Engineer: The starting design is a 76-residue minibinder against a DUF6883 domain-containing protein from Cytophagales.

Target sequence: MHLPNFSNAYIDLKKLSEYCLNDDHPIGKYKARLFKSALNISKEHATILKNEILRKLPTSEAALGGKDHFGIRYSVNIKIVIFEKEAKVCTAWIIKEGESFPRLTSCYIKK

Starting design: GPPMTDEEVYDMALDLMQMMKQLGEKEYQALVEEARGPPKFRQLVKAYIKIKRKYGDQDKEVLKEFFKEVRRIFNQ

Structure prediction before any mutation:
Amino acid sequence: MHLPNFSNAYIDLKKLSEYCLNDDHPIGKYKARLFKSALNISKEHATILKNEILRKLPTSEAALGGKDHFGIRYSVNIKIVIFEKEAKVCTAWIIKEGESFPRLTSCYIKK
Amino acid sequence: GPPMTDEEVYDMALDLMQMMKQLGEKEYQALVEEARGPPKFRQLVKAYIKIKRKYGDQDKEVLKEFFKEVRRIFNQ
């Protein structure tokens, strides 16, 4: 299956630049180190990562993660190529109760 | 900053569980032992290890208990 309504998927850029790719974030820095080593990207490349994730959604398999109090959750493992480096990136999404489009909740390098 | 909402806590708990599953207990315990690790991150890793030891691969129970710890640690 594909991520439902992937053409309207939303990525808050601050979730990438201020957390996942931010080597100064007290928790996110451990993600940021992996993104740097695997894809040679840092917080200044947040838009590049966002665009590559969105571009790959139409051709990437999604898995249903389940329903909770906040909505329906999905995961999408995406092969990302940036700066001639390749890595598998796991993306986690929610379609919130009362909304119709997926929002990125998490993003990390999958070994 | 303002306290995390339950939605933000739940998202954080899921995110941290996925990170910890990827690297395993030994790698995260070594990461906690780094001289420069933030205190809240250290508390979260210790809580996760304790919960994982109790519930093993019962992921729903692990998430339920870890959610409570994330909420407690970040909303103190």

How does it sit?

Analyst: The binder's first helix supplies most of the interface, running from the target's Phe70 and Arg73 past Tyr19 and Lys31 to Tyr108. Its second and third helices and the loop between them meet the target's Pro26, Ile27 and Tyr30. All structures and binding effects here, however plausible, are computed rather than measured.

Engineer: The binder's Met12, in the first helix, only grazes the target's Tyr19. Is M12L a neutral change for binding?

Analyst: No, it is predicted to be beneficial, and this candidate becomes the parent sequence. Leucine lightly brushes the target's Tyr19 and Ile27. Such faint contacts explain little, though a less flexible side chain may settle more readily here.

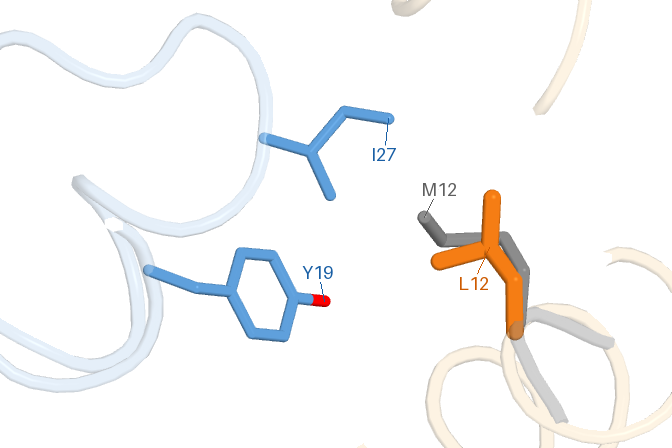
M12L is shown with the old side chain in gray, the new one in orange, and the target's Tyr19 and Ile27 in blue. Here and below, any dashes link polar atoms that lie close in one sampled model; the description keeps to bonds found in a majority of the models.

Engineer: Leu31, in the binder's second helix, rests against the target's Tyr30. What would you expect from L31M?

Analyst: Expect roughly unchanged binding, so Leu31 stays. Methionine meets the same ring, suggesting that either hydrophobic side chain can cover it.

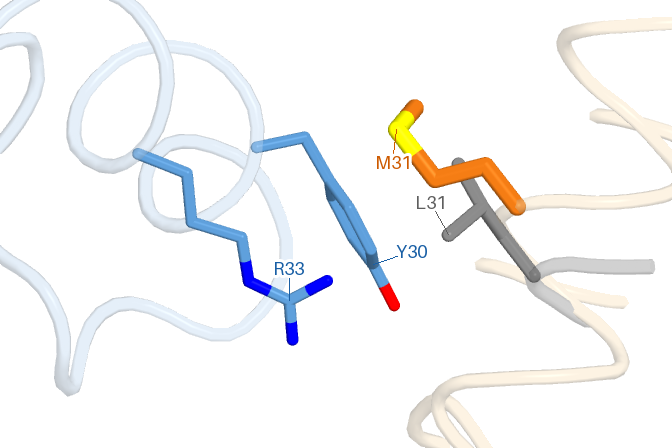
L31M is shown with the target's Tyr30 and Arg33.

Engineer: Phe41, in the binder's third helix, lies against the target's Ile27 and Tyr30. Could F41M give a tighter hold?

Analyst: No, the predicted hold stays similar, and Phe41 is kept. Methionine reaches the same residues, so an aromatic ring seems unnecessary here.

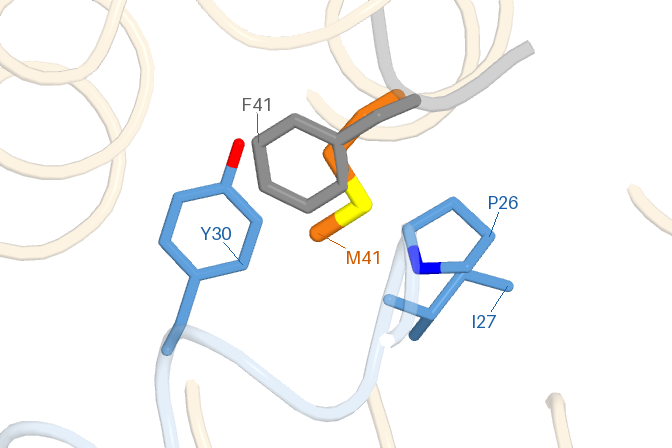
F41M is shown with the target's Pro26, Ile27 and Tyr30.

Engineer: The binder's loop residue Pro38 touches the target's Pro26. Is the P38E candidate a stronger binder than the parent sequence?

Analyst: Yes, it is predicted to be stronger, and the change is carried forward. Glutamate keeps that contact and lies along the target's Lys29, forming a salt bridge that probably contributes to the gain. Elsewhere, the binder's Leu12 settles against the target's Ile27, while the target's Lys111 gains a contact with the binder's Gln22 and a salt bridge with its Glu27.

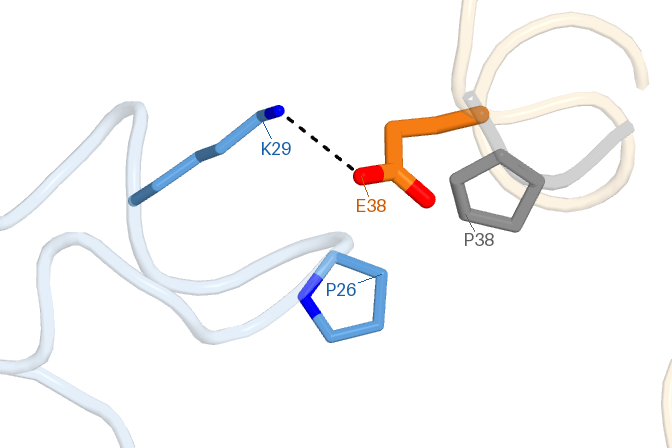
P38E is shown with the target's Pro26 and Lys29.

Engineer: Glu7, in the binder's first helix, touches the target's Phe70 and forms a salt bridge with its Lys96. Is E7M neutral?

Analyst: Yes, it is predicted to be neutral, so Glu7 stays. Methionine gives up the salt bridge but contacts the target's Phe70, Ile94 and Lys96. The added nonpolar contact may offset the lost charge pair.

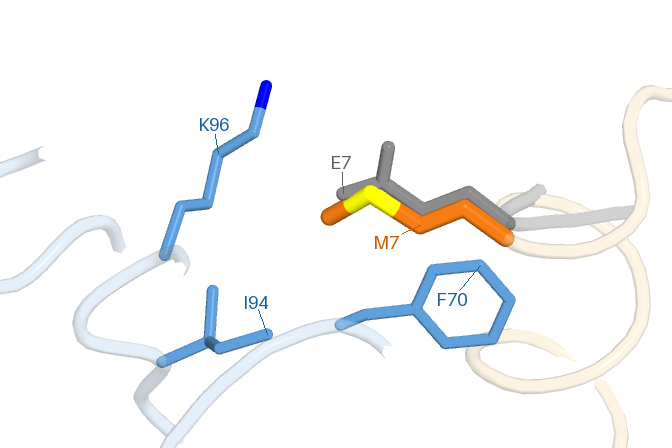
E7M is shown with the target's Phe70, Ile94 and Lys96.

Engineer: What would you expect if E7W replaced that same glutamate beside the target's Phe70 and Lys96?

Analyst: Expect weaker binding, so Glu7 stays again. Tryptophan touches the same target residues as methionine, but the binder's Asp11 now pairs with the target's Lys15 instead of Arg73. Since methionine is tolerated, the likely problem is a bulky ring disturbing its neighbours, rather than the missing charge alone.

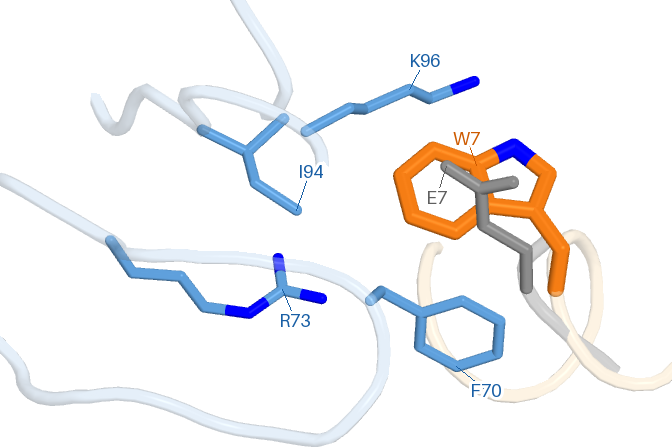
E7W is shown with the target's Phe70, Arg73, Ile94 and Lys96.

Engineer: Asp15, in the binder's first helix, hydrogen-bonds to the target's Tyr19 and Ser106 and forms a salt bridge with its Lys31. Could D15Q tighten the hold?

Analyst: No, the predicted hold is far looser, and Asp15 is kept. Glutamine hydrogen-bonds to those same residues, but the salt bridge goes, as does the contact between the binder's Leu12 and the target's Ile27. A neutral amide is probably a poor substitute for a negative charge beside this lysine.

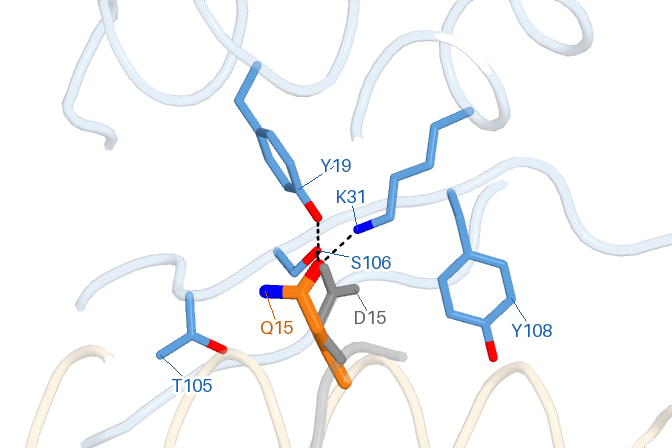
D15Q is shown with the target's Tyr19, Lys31, Thr105, Ser106 and Tyr108.

Engineer: Glu34, in the binder's second helix, has a salt bridge to the target's Arg33. Is the E34W candidate stronger than the parent sequence?

Analyst: No, it is computed to be about equivalent, and Glu34 stays. Tryptophan spreads over the target's Lys29, Tyr30 and Arg33, apparently trading a charge pair for surface contact of similar worth.

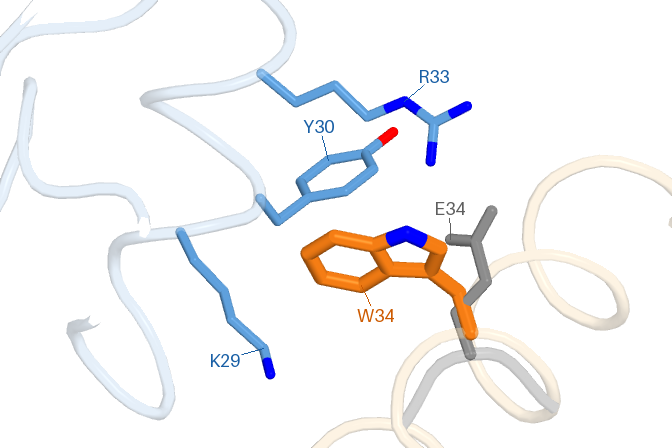
E34W is shown with the target's Lys29, Tyr30 and Arg33.

Engineer: In the parent sequence, which now carries Glu38, Phe41 leans on the target's Ile27. Is F41M neutral in this setting?

Analyst: Yes, the prediction is again neutral, and Phe41 remains. Methionine touches the target's Ile27 and Tyr30, while the binder's Leu12 and Met19 lose their respective contacts with the target's Ile27 and Tyr108. These shifts may roughly cancel.

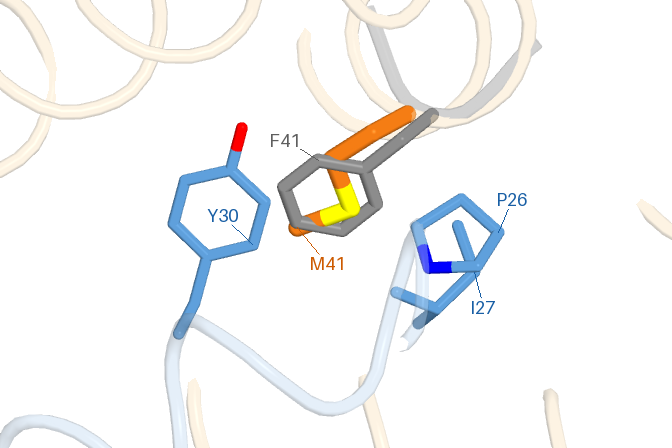
F41M is shown in this setting with the target's Pro26, Ile27 and Tyr30.

Engineer: The binder's Glu38 lies against the target's Pro26 and Lys29, pairing with the lysine's charge. What would you expect from E38D?

Analyst: Expect weaker binding, so Glu38 is retained. Aspartate keeps the salt bridge but no longer nestles against either residue, and the binder's Leu12 loses touch with the target's Ile27. Charge alone seems insufficient, and glutamate's extra methylene probably provides the reach for a close fit.

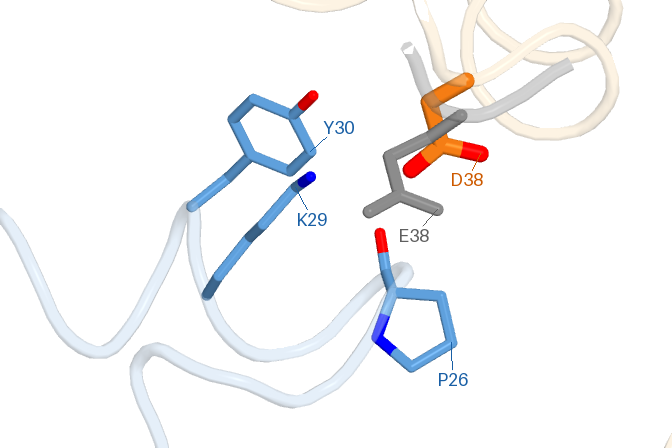
E38D is shown with the target's Pro26, Lys29 and Tyr30.

Engineer: Gln18, in the binder's first helix, rests on the target's Tyr108. Could Q18G give a tighter hold?

Analyst: Yes, the modelled hold is tighter, and this candidate becomes the parent sequence. The glycine's backbone hydrogen-bonds to the target's Tyr108. Glycine usually costs a helix some stability, but removing the side chain here may let the tyrosine approach the main chain.

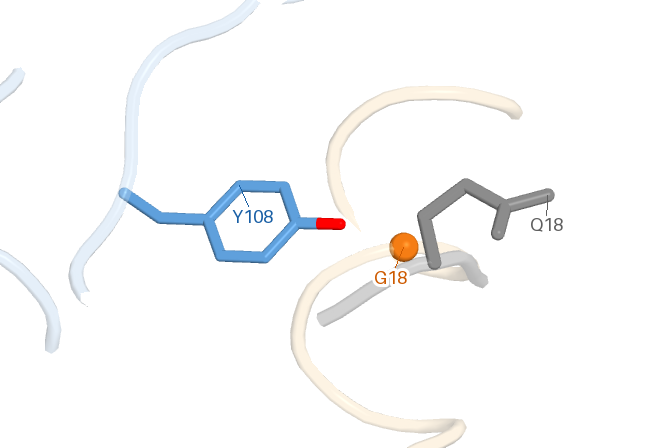
Q18G is shown with the target's Tyr108.

Engineer: The binder's Asp15 still engages the target's Tyr19, Lys31 and Ser106. Is the D15N candidate stronger than the parent sequence?

Analyst: No, it is predicted to be far weaker, so Asp15 stays. Asparagine hydrogen-bonds to the target's Lys31 and Ser106 but loses the salt bridge and the bond to its Tyr19. Asparagine is close to aspartate in size, and glutamine also fares badly despite keeping the tyrosine bond, so lost charge is the likeliest shared cause.

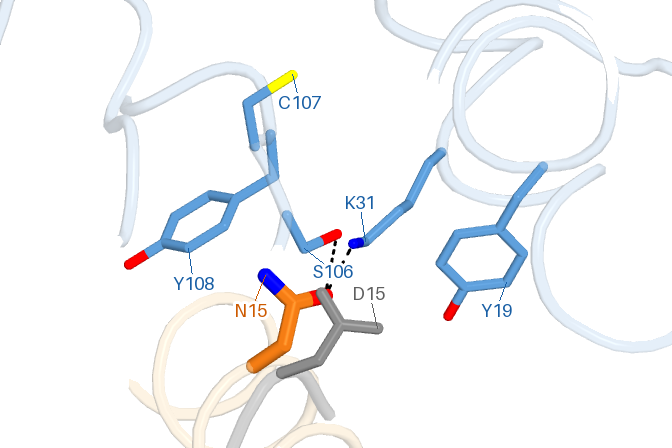
D15N is shown with the target's Tyr19, Lys31, Ser106, Cys107 and Tyr108.

Engineer: Tyr28, in the binder's second helix, makes no lasting contact with the target. Is Y28L a neutral change?

Analyst: No, it is predicted to be beneficial and is carried forward. Leucine has no lasting contact either. The binder's Gln22 gains contact with the target's Tyr108, while the binder's Glu34 loses a backbone hydrogen bond to the target's Tyr30. These shifts do not clearly explain the gain, which might come from how the binder's own helices fit together.

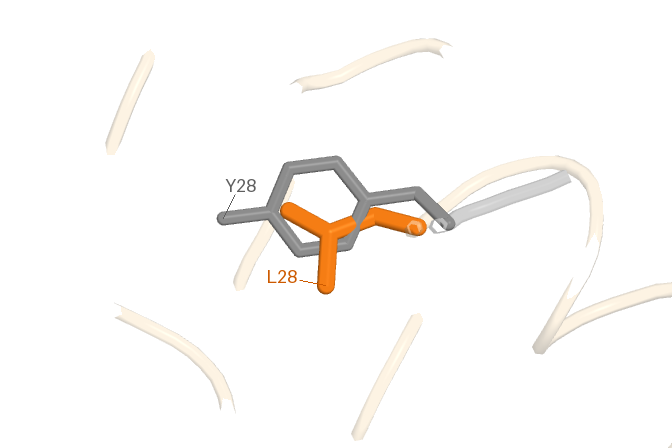
Y28L is shown with no target residue near enough to be drawn.

Engineer: Gln22, at the end of the binder's first helix, touches the target's Tyr108, Lys110 and Lys111 and hydrogen-bonds to the backbone of its Ile109 and Lys111. What would you expect from Q22I?

Analyst: Expect weaker binding, so Gln22 is kept. Isoleucine retains only the contact with the target's Lys110. Its side chain cannot form hydrogen bonds, which probably makes it a poor partner for this stretch of target backbone.

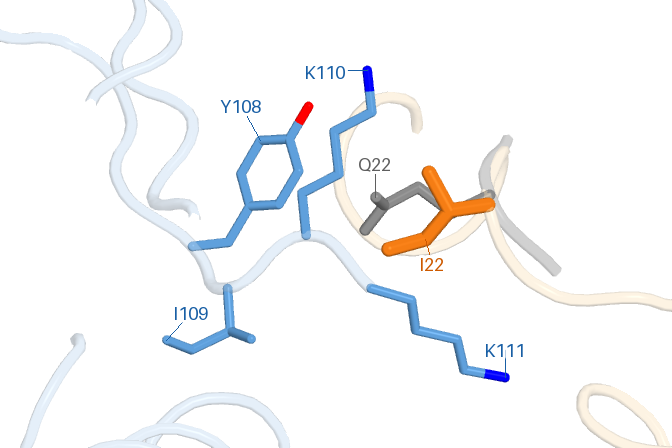
Q22I is shown with the target's Tyr108, Ile109, Lys110 and Lys111.

Engineer: The binder's loop residue Leu23 sits against the target's Lys111. Could L23Y tighten the hold?

Analyst: No, the predicted hold stays similar, and Leu23 remains. Tyrosine meets the same lysine, while the target's Tyr30 gains a contact with the binder's Glu34 and a hydrogen bond with its Glu38. Neither the larger ring nor those additions seem to bring a net benefit.

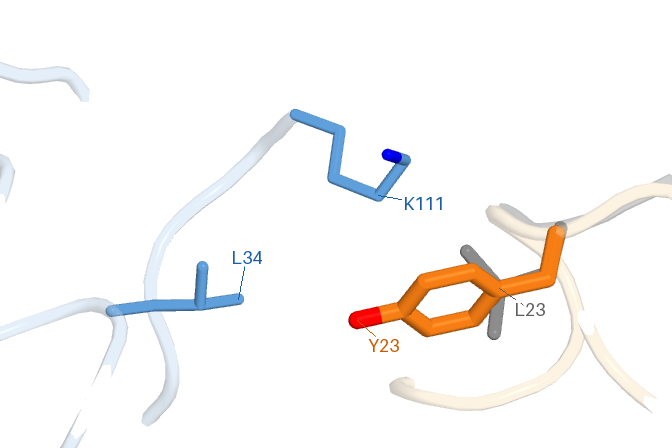
L23Y is shown with the target's Leu34 and Lys111.

Engineer: Arg42, in the binder's third helix, has no consistent partner on the target. Is the R42Q candidate stronger than the parent sequence?

Analyst: No, it is predicted to be about equivalent, so Arg42 stays. Glutamine likewise finds no partner, which may be why the change matters little, although the binder's Glu34 regains its backbone hydrogen bond to the target's Tyr30.

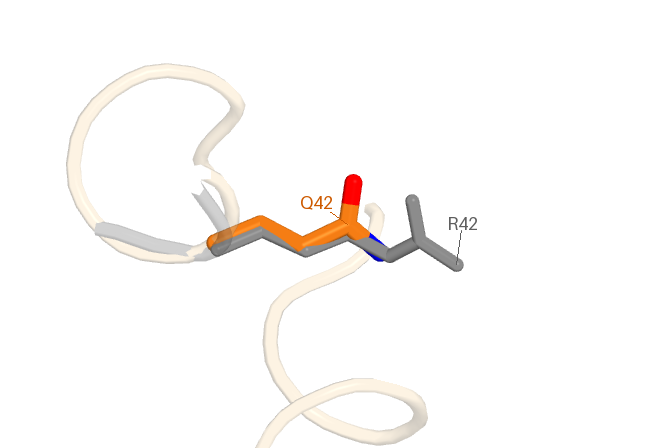
R42Q is shown with no target residue near enough to be drawn.

Engineer: Which candidate ranks best overall?

Analyst: The one carrying M12L, Q18G, Y28L and P38E. It is predicted to bind far better than the starting design, and its interface is modelled with confidence.

Final design: GPPMTDEEVYDLALDLMGMMKQLGEKELQALVEEARGEPKFRQLVKAYIKIKRKYGDQDKEVLKEFFKEVRRIFNQ

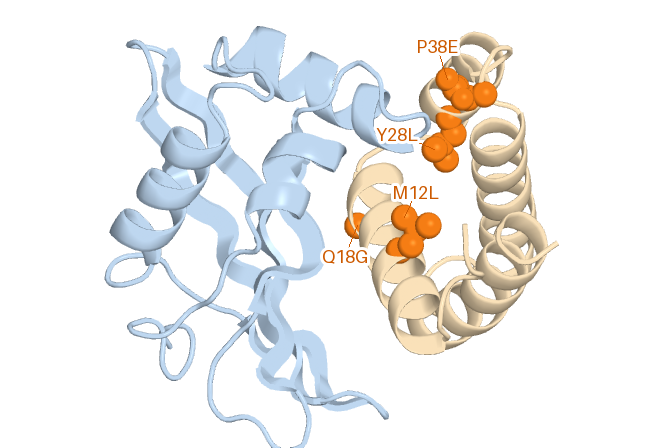
The whole final complex is shown with the target in pale blue, the binder in pale orange, and the side chains that differ from the start as orange spheres.

Engineer: What does this target want from a binder?

Analyst: The predictions favor acidic side chains placed to meet the target's basic ones. The clearest case is the binder's Asp15, set among the target's Tyr19, Lys31 and Ser106. At binder position 38, they favor glutamate, long enough both to pair with the target's Lys29 and to lie against its Pro26. Near the target's Tyr108 and the residues after it, they favor glycine at binder position 18 and a hydrogen-bonding glutamine at 22. Leucine is preferred at binder positions 12 and 28, for less clear reasons.

The binder's Tyr10, Asp11 and Leu14 also gather around the target's Arg73, though no candidate varies them. Binder positions 31 and 41 cover the target's Ile27 and Tyr30 patch and accept methionine about as well as their original hydrophobic residues. The changes to avoid in the binder, by these predictions, are a neutral amide at 15, isoleucine at 22, a shorter acid at 38 and bulky tryptophan at 7.